Engineering an antibody Fv against a cupin

The surface this antibody covers, on a cupin from an Acholeplasmataceae bacterium, is made of β-strands and neighbouring loops, where exposed hydrophobic side chains lie among charged and polar ones. All structures and binding effects described here are computed predictions, with no measurements behind them.

Target sequence: MIENIYQDIKHLVEEEVVDEIFSSEIVKISRISSTNQTTDWFDEKWKEVAILLEGEAIIEFLDRKVEMIKGDIIKIKPHEVHRVINTSPKGLWLAIYFKDK

Starting design: VH: DVQLQESGPSLVKPSQTLSLTCSVTGDSKAGWRVSWIRKFPGNRLEYMGYVLINGKTNYNPSLKSRISITRDTSKNQYYLDLNSVTTEDTATYYCANNGGEYWGQGTLVTVSA VL: DIVLTQSPATLSVTPGNSVSLSCRASQSIRRYLHWYQQKSHESPRLLIKYASQRASGIPSRFRGRGRGTRFRLSINSVETEDFGMYFCQQDRELPETFGGGTKLEIK

Folding the sequences together gives this model.
């Protein structure tokens, strides 16, 4: 179990590393670490609040893009299709997911 | 395994409507955004527009009065209609998925009397 | 519309040598610049996205760099399969636009 979000971070060249911090029937919290790579496209049923703790990224929606720097917060609605373009050598996210009725 | 494929007539007369179909197979994500791009003689590429899975469209302003891009999600097909064509619309027409990761093979459409 | 100017129009190279292709934007497009390869009778193939990220399956000899208005595509040790057209494309602003292309041909 992670006790400090900045400790024991692993980075993989080909994919993000997802570490679970907390999980329940209604809330999930994950730490996500990245390198300079683009994710596959996501279509998530849970509402998401993602905080960029280190690095830079672009959140690409099908018809718009949102640039993010350290400290930025993005809110993503259920089924709002997107992918993450990680643009720094190393990146760190806090992602919070909750059910939306 | 994603595949896009264009189909339609190869010859269209001036003033008619050019109608093409893009069929998408493979990963369900491949059809979330489908774009049409054309390449003119002389290797000039022009982005024509797109349609999203929810029906939202965006068109190149240079074509806005003549272009319509629609879809049939039950058939996983995407349609390009270009009205009132002239010989200047002669080009190879491509469809591509979100991000340009997969393209169809292209279909040459000649506009000639 | 954002104009992308590619240079040179044609680049002749002996296989094994390295080349660099240029793309210049009429206004800043930050890193929203993508590179495509198109060989004769084929559809465009995505090489580089967002200025510097190789697309899946693209050999490491292809490298992109740049930000703002000036971008370059480098091909180290050109191989015979690399000959063809290369296009830059921007999606910072709609409509998306393409450069006029650079033809890479055998010397």
């Amino acid at each position: 179990m992670i006790e400090n979000i900045y400790q024991d971070i692993k980075h993989l060249v080909e994919e993000e590393v997802v570490d679970e911090i907390f999980s329940s029937e209604i809330v999930k919290i994950s730490r996500i670490s990245s390198t300079n790579q683009t994710t596959d496209w996501f279509d998530e049923k849970w509402k998401e609040v993602a905080i960029l703790l280190e690095g830079e990224a672009i959140i690409e929606f099908l018809d718009r893009k949102v640039e993010m720097i350290k400290g930025d917060i993005i809110k993503i609605k259920p089924h709002e299709v997107h992918r993450v373009i990680n643009t720094s050598p190393k990146g760190l996210w806090l992602a919070i997911y909750f059910k939306d009725k | 395994d994603v595949q896009l494929q264009e189909s339609g007539p190869s010859l269209v007369k001036p003033s008619q409507t050019l109608s093409l179909t893009c069929s998408v197979t493979g990963d369900s994500k491949a059809g979330w955004r489908v774009s049409w791009i054309r390449k003119f003689p002389g290797n000039r590429l022009e982005y024509m527009g797109y349609v999203l899975i929810n029906g939202k469209t965006n068109y190149n302003p240079s074509l806005k009065s003549r272009i319509s891009i629609t879809r049939d999600t039950s058939k996983n097909q995407y349609y390009l209609d270009l009205n009132s064509v002239t010989t200047e619309d002669t080009a190879t027409y491509y469809c591509a998925n979100n991000g340009g990761e997969y393209w169809g093979q292209g279909t040459l459409v000649t506009v000639s009397a | 519309d954002i104009v992308l100017t590619q240079s040179p129009a044609t680049l002749s190279v002996t296989p094994g040598n390295s080349v660099s292709l240029s793309c210049r934007a009429s206004q800043s497009i930050r890193r929203y610049l993508h590179w495509y390869q198109q060989k004769s009778h084929e559809s465009p193939r995505l090489l580089i996205k967002y200025a510097s990220q190789r697309a899946s399956g693209i050999p490491s000899r292809f490298r992109g760099r740049g930000r703002g208005t000036r971008f370059r595509l480098s091909i180290n040790s050109v191989e015979t399969e690399d000959f063809g057209m290369y296009f830059c494309q921007q999606d910072r602003e709609l409509p998306e636009t393409f450069g006029g292309g650079t033809k890479l041909e055998i010397k």

Heavy and light chain residues carry the prefixes H: and L:, and target residues have none. Numbering runs sequentially along each chain. Each trial mutates the best design so far, initially the starting design, and is compared with it.

Trial 1. Glutamate in place of H:Asn98 (CDR-H3), together with proline in place of L:Gln53 (CDR-L2), is predicted to weaken binding. The glutamine hydrogen-bonds to Asn36, Thr38 and the backbone of Asn86. Proline has no donor group and merely rests against Thr87. Meanwhile H:Glu98 keeps the asparagine's contact with Trp41 but loses Leu62. Either change could be responsible, and neither is kept.

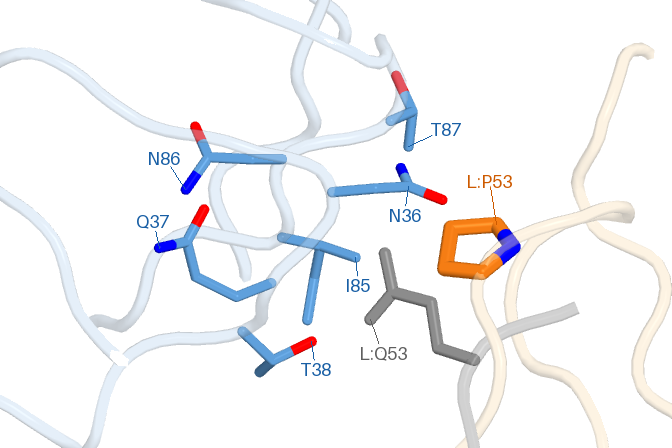
Proline in place of L:Gln53 near Asn36, Thr38, Asn86 and Thr87, with the old side chain gray, the new one orange and the target's residues blue. In every panel, a dashed line is a polar contact in that particular model; some don't hold up in repeat predictions, and the text doesn't count them.

Trial 2. With lysine in place of L:Tyr50 and isoleucine in place of L:Gln53, both in CDR-L2, the modelled interaction gets much weaker. The tyrosine lies against Ile58 and Ile85 and hydrogen-bonds to Glu60 and Lys65. Lysine lacks its ring, and isoleucine cannot form the glutamine's side-chain hydrogen bonds. The variant has no reliable predicted placement, so its contacts are unknown. It is discarded.

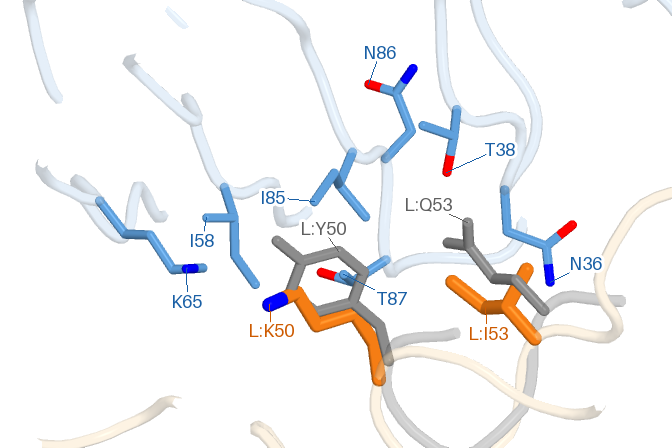
Lysine in place of L:Tyr50 and isoleucine in place of L:Gln53, with Asn36, Thr38, Ile58, Lys65 and Ile85.

Trial 3. Leucine in place of H:Tyr50 (CDR-H2) is predicted to be tolerated. This tyrosine only grazes Asp63, and leucine makes no lasting contact, so little is probably at stake. Nearby, H:Arg33 gains a salt bridge to Glu60 but approaches the like-charged Arg83. With no net gain, the tyrosine stays.

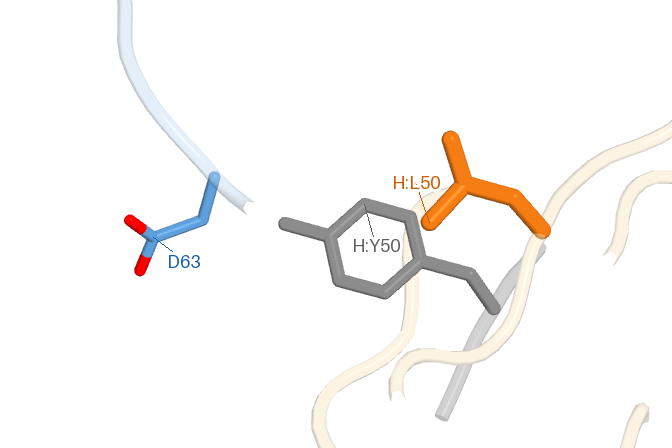
Leucine in place of H:Tyr50, shown with Asp63.

Trial 4. Leucine in place of H:Arg33 (CDR-H1) is combined with aspartate in place of H:Leu52 (CDR-H2), and the modelled interaction gets weaker. H:Leu33 still touches Leu62 but cannot reproduce the arginine's hydrogen bond to its backbone. H:Asp52 scarcely reaches Leu62, whereas the leucine rested against both Leu62 and Asp63. A carboxylate seems a poor partner for a hydrocarbon and another acid, although the two effects cannot be separated. Both mutations are dropped.

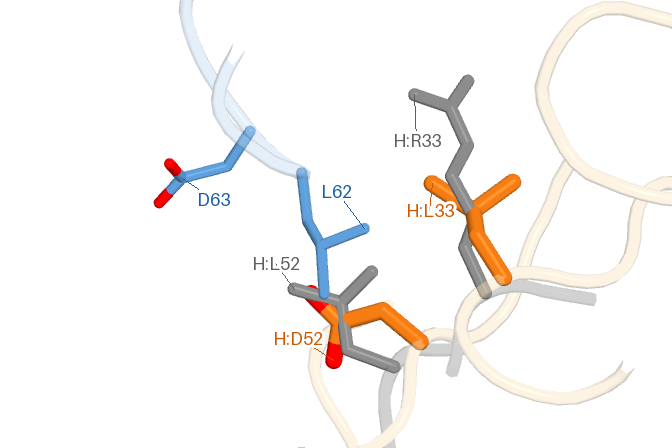
Aspartate in place of H:Leu52 and leucine in place of H:Arg33, with Leu62 and Asp63.

Trial 5. Asparagine in place of H:Trp32 (CDR-H1) and phenylalanine in place of H:Leu52 are together predicted to be damaging. The tryptophan spreads across Trp41, Asp43, Leu62 and Val81, a largely hydrophobic patch that a small amide would cover poorly. Phenylalanine may also crowd Leu62 and Asp63. These remain conjectures, since the model cannot position the variant with confidence. It is set aside.

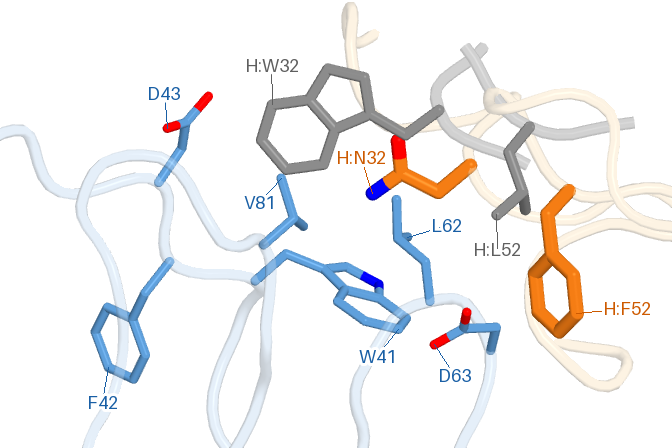
Asparagine in place of H:Trp32 and phenylalanine in place of H:Leu52, with Trp41, Leu62, Asp63 and Val81.

Trial 6. Asparagine in place of L:Asp91 (CDR-L3) leaves predicted binding about the same. The aspartate forms a salt bridge with Lys65 but sits close to the negative Glu60. Removing its charge ends both attraction and repulsion, which may cancel, and the new residue hydrogen-bonds to Lys65 through its own backbone. The aspartate is retained.

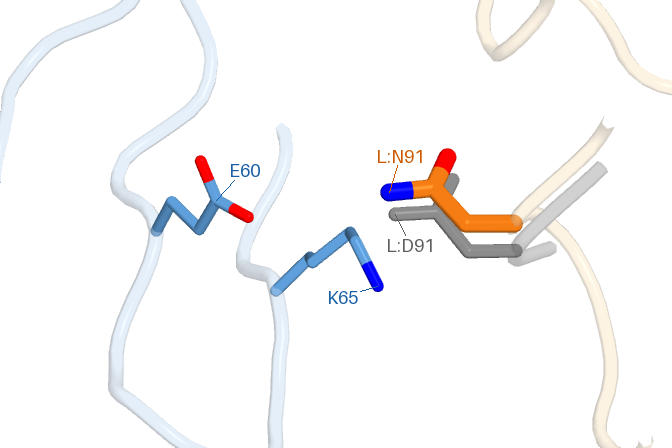
Asparagine in place of L:Asp91, with Glu60 and Lys65.

Trial 7. Aspartate in place of H:Arg33, with valine in place of L:Tyr50, is predicted to weaken binding severely. The first mutation reverses a charge near the acidic Glu60 and removes the side chain that bonds to the Leu62 backbone. The second leaves a short side chain where a ring spanned Ile58 and Ile85. Both are plausible costs, but no dependable model of the complex emerges to distinguish them. Neither is carried forward.

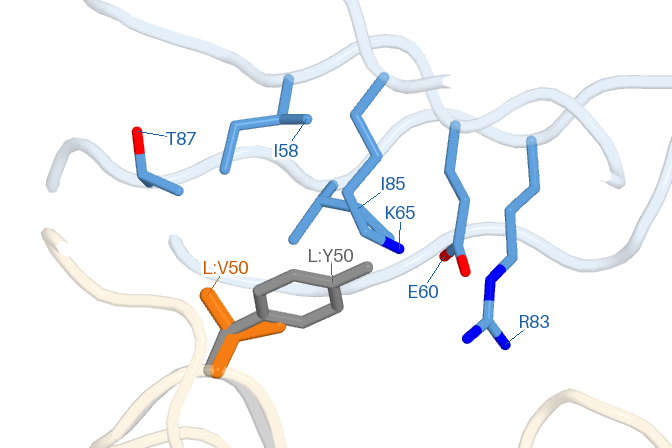
Valine in place of L:Tyr50, with the variant laid onto the earlier design's pose beside Ile58, Glu60, Lys65 and Ile85.

Trial 8. When the only mutation is leucine in place of L:Tyr50, the modelled interaction gets weaker. Leucine preserves contact with Ile58 and Ile85 but loses the hydrogen bonds to Glu60 and Lys65, and neighbouring light chain residues slip away from Gln37, Thr38 and Thr87. Hydrophobicity alone appears insufficient here. The tyrosine, which offers both a broad ring and a polar tip, stays.

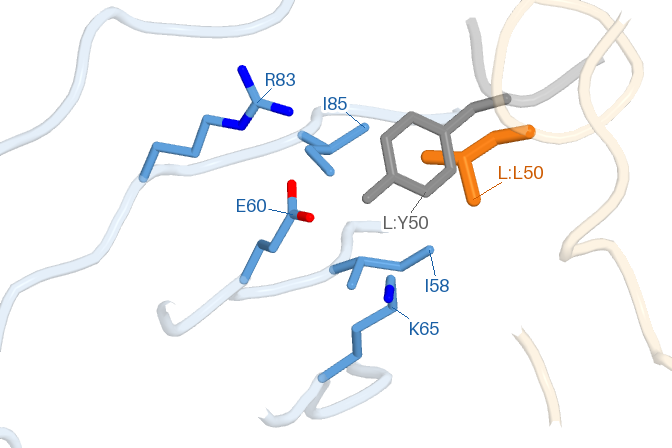
Leucine in place of L:Tyr50, with Ile58, Glu60, Lys65 and Ile85.

Trial 9. Isoleucine in place of H:Ser28 (CDR-H1) and lysine in place of L:Arg31 (CDR-L1) make little difference to predicted binding. Neither serine nor isoleucine engages the target consistently. The arginine leans on Ile58 and Thr87, while lysine only brushes Thr87. New bonds from L:Ser52 to Asn36 and from L:Arg92 to Glu67 may offset that loss. The pair is not adopted.

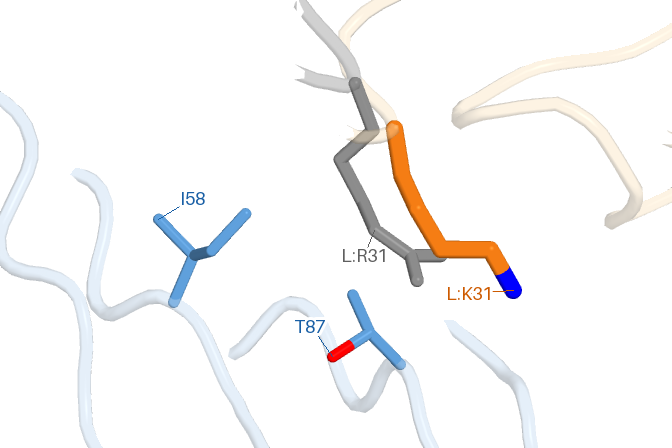
Lysine in place of L:Arg31, with Ile58 and Thr87.

Trial 10. Arginine in place of H:Lys29 (CDR-H1) is predicted to be neutral. It keeps the hydrogen bond to the Trp41 backbone but gives up the salt bridge with Asp40. That bridge may be worth little, as exposed ion pairs often are, or a new hydrogen bond from L:Arg31 to Thr87 may compensate. The lysine remains.

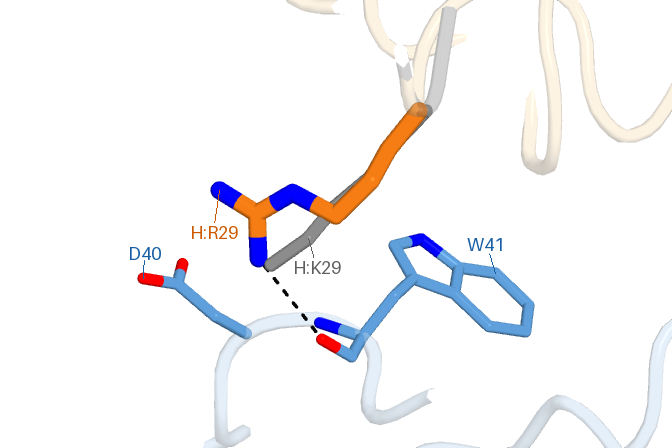
Arginine in place of H:Lys29, with Asp40 and Trp41.

Trial 11. Tyrosine in place of L:Arg30 and lysine in place of L:Arg31, both in CDR-L1, are predicted to strengthen binding. The salt bridge from L:Arg30 to Glu67 disappears, but the tyrosine settles against Ile58 and Glu67 and hydrogen-bonds to Glu56 and Thr87. L:Lys31 bonds to the Thr87 backbone, and L:Arg92 takes over the pairing with Glu67. The same lysine brought no gain in trial 9, which points toward the tyrosine, although that mutation is never tested alone. This variant becomes the best design so far.

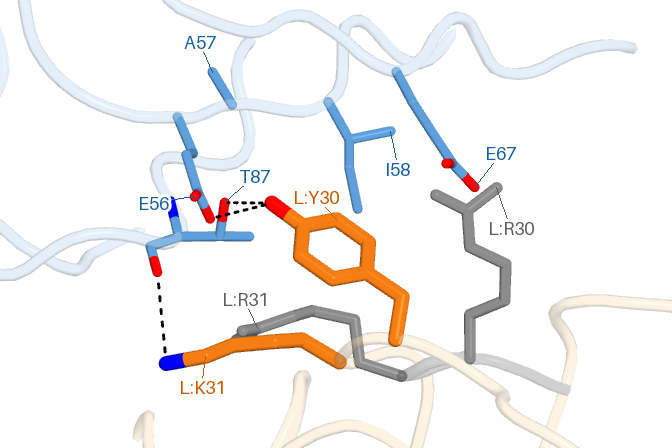
Tyrosine in place of L:Arg30 and lysine in place of L:Arg31, with Glu56, Ile58, Glu67 and Thr87.

Trial 12. With tyrosine in place of H:Trp32, the modelled interaction gets stronger. Both rings contact Trp41, Leu62 and Val81, so the direct contacts do not explain the gain. The smaller ring may let its neighbours settle better: H:Lys29 regains its hydrogen bond to the Trp41 backbone, and H:Arg33 forms a salt bridge with Glu60, albeit close to Arg83. The mutation joins the best design so far.

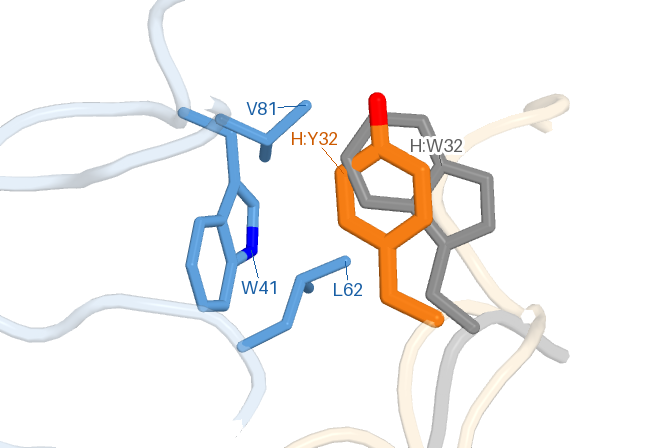
Tyrosine in place of H:Trp32, with Trp41, Leu62 and Val81.

Trial 13. Isoleucine in place of H:Leu52, accompanied by aspartate in place of H:Asn54, both in CDR-H2, is predicted to be advantageous. Isoleucine meets Leu62 and Asp63 just as leucine did, and H:Asp54, like the asparagine before it, has no persistent partner on the target. The contacts leave the improvement unexplained, and neither mutation can claim it alone. Both are carried forward.

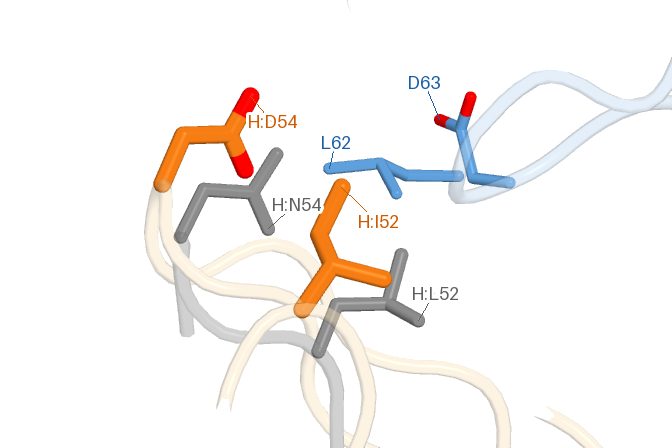
Isoleucine in place of H:Leu52 and aspartate in place of H:Asn54, with Leu62 and Asp63.

Trial 14. Threonine in place of L:Gln53 is predicted to weaken binding sharply. It still hydrogen-bonds to Asn36 and touches Gln37, but the bonds to Thr38 and the Asn86 backbone are gone. L:Tyr30 also loses its hydrogen bonds to Glu56 and Thr87. Polarity is apparently not enough: glutamine's reach, and an amide that both donates and accepts, probably help seat the light chain. The glutamine stays.

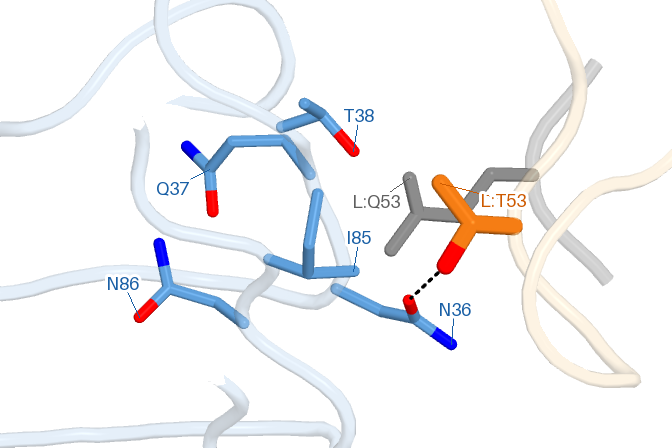
Threonine in place of L:Gln53, with Asn36, Gln37, Thr38 and Asn86.

Trial 15. Leucine in place of H:Tyr32 and isoleucine in place of H:Asn98 are together predicted to be tolerated. The leucine keeps Trp41 and Leu62 but misses Val81. H:Ile98 adds Leu62 to its contact with Trp41, while the backbone hydrogen bond from this position to Arg83 disappears. So do the salt bridges from H:Arg33 to Glu60 and from H:Glu101 to Arg83. Hydrophobic contact and relief of the repulsion between H:Arg33 and Arg83 may balance these losses. The best design so far is unchanged.

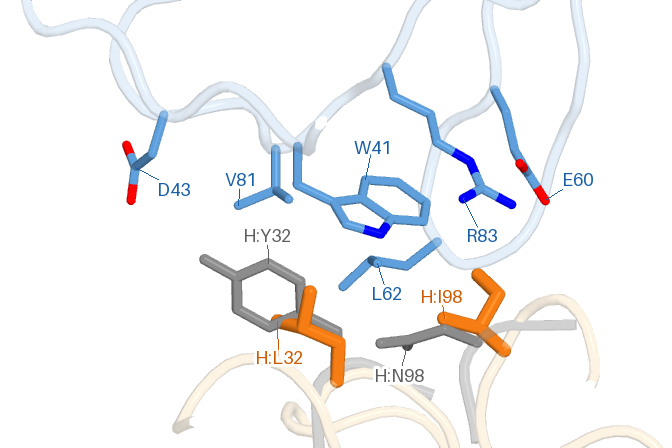
Leucine in place of H:Tyr32 and isoleucine in place of H:Asn98, with Trp41, Leu62, Val81 and Arg83.

Trial 16. Leucine in place of H:Tyr32 is paired with threonine in place of L:Gln53, and the modelled interaction gets far weaker. Here the leucine reaches Trp41, Leu62 and Val81, as tyrosine does. The threonine bonds to Asn36 and the Asn86 backbone but again misses Thr38, and L:Tyr30 loses Glu56 and Ile58. Because threonine alone causes a large predicted loss in trial 14, it is the likelier cause. The pair is rejected.

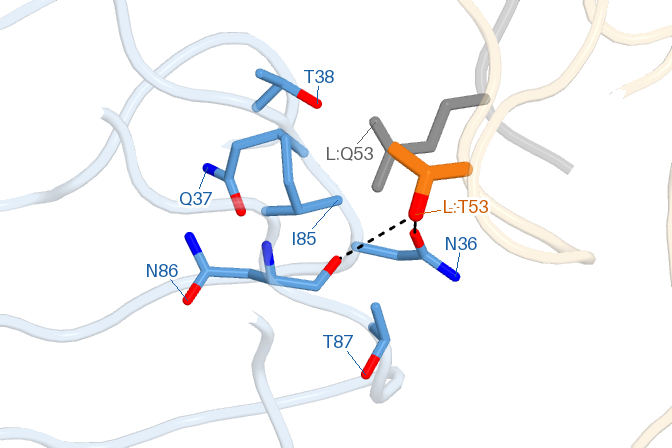
Threonine in place of L:Gln53, with Asn36, Thr38, Ile85 and Asn86.

Trial 17. Histidine in place of H:Ile52 is predicted to be very damaging. It keeps contact with Leu62 and Asp63 and even adds a hydrogen bond to the Leu62 backbone. However, H:Arg33 loses its own bond to that backbone, and H:Asn98 parts from Trp41 and Arg83. The polar ring may displace its neighbours, costing more than its new bond returns. The isoleucine stays.

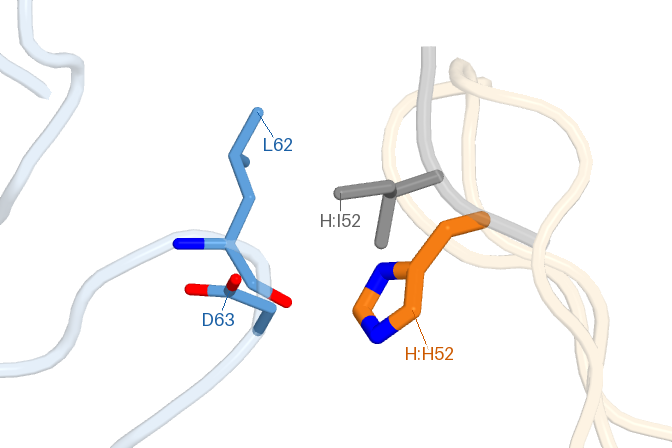
Histidine in place of H:Ile52, with Leu62 and Asp63.

The best design overall is that of trial 13, which carries L:Tyr30, L:Lys31, H:Tyr32, H:Ile52 and H:Asp54. Its interface is modelled with confidence, and it is predicted to bind far more strongly than the starting design.

Final design: VH: DVQLQESGPSLVKPSQTLSLTCSVTGDSKAGYRVSWIRKFPGNRLEYMGYVIIDGKTNYNPSLKSRISITRDTSKNQYYLDLNSVTTEDTATYYCANNGGEYWGQGTLVTVSA VL: DIVLTQSPATLSVTPGNSVSLSCRASQSIYKYLHWYQQKSHESPRLLIKYASQRASGIPSRFRGRGRGTRFRLSINSVETEDFGMYFCQQDRELPETFGGGTKLEIK

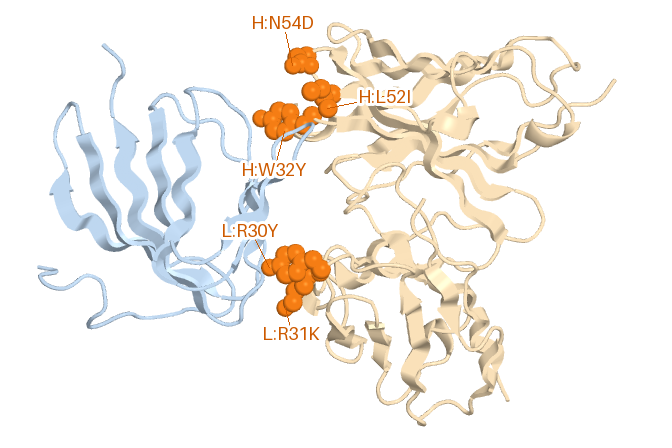
The whole final complex, with the target pale blue, the binder pale orange and the side chains that differ from the start as orange spheres.

On the light chain side, the predictions favor side chains that cover the target's exposed isoleucines while offering hydrogen bonds to the polar residues around them. Tyrosine suits L:50, over Ile58 and Ile85, and appears to suit L:30, between Ile58, Glu56 and Thr87. The unmutated L:Tyr32 likewise spans Ile58 and Glu67. Position L:53 calls for glutamine, whose long amide reaches Asn36, Thr38 and Asn86. Every variant that replaces L:Tyr50 or L:Gln53 is predicted to bind more weakly.

On the heavy chain side, the predictions favor hydrophobic cover for Trp41, Leu62 and Val81. Tyrosine at H:32 does better than tryptophan, and leucine is tolerated alongside H:Ile98. At H:52 they favor a branched aliphatic residue against Leu62. Histidine is to be avoided there, and aspartate and phenylalanine, tested only with other mutations, are suspect. Arginine at H:33 seems worth keeping for Glu60 and the Leu62 backbone. The salt bridges to Asp40 and Lys65 appear more negotiable, and a new hydrogen bond is no guarantee of a predicted gain when established contacts are lost around it.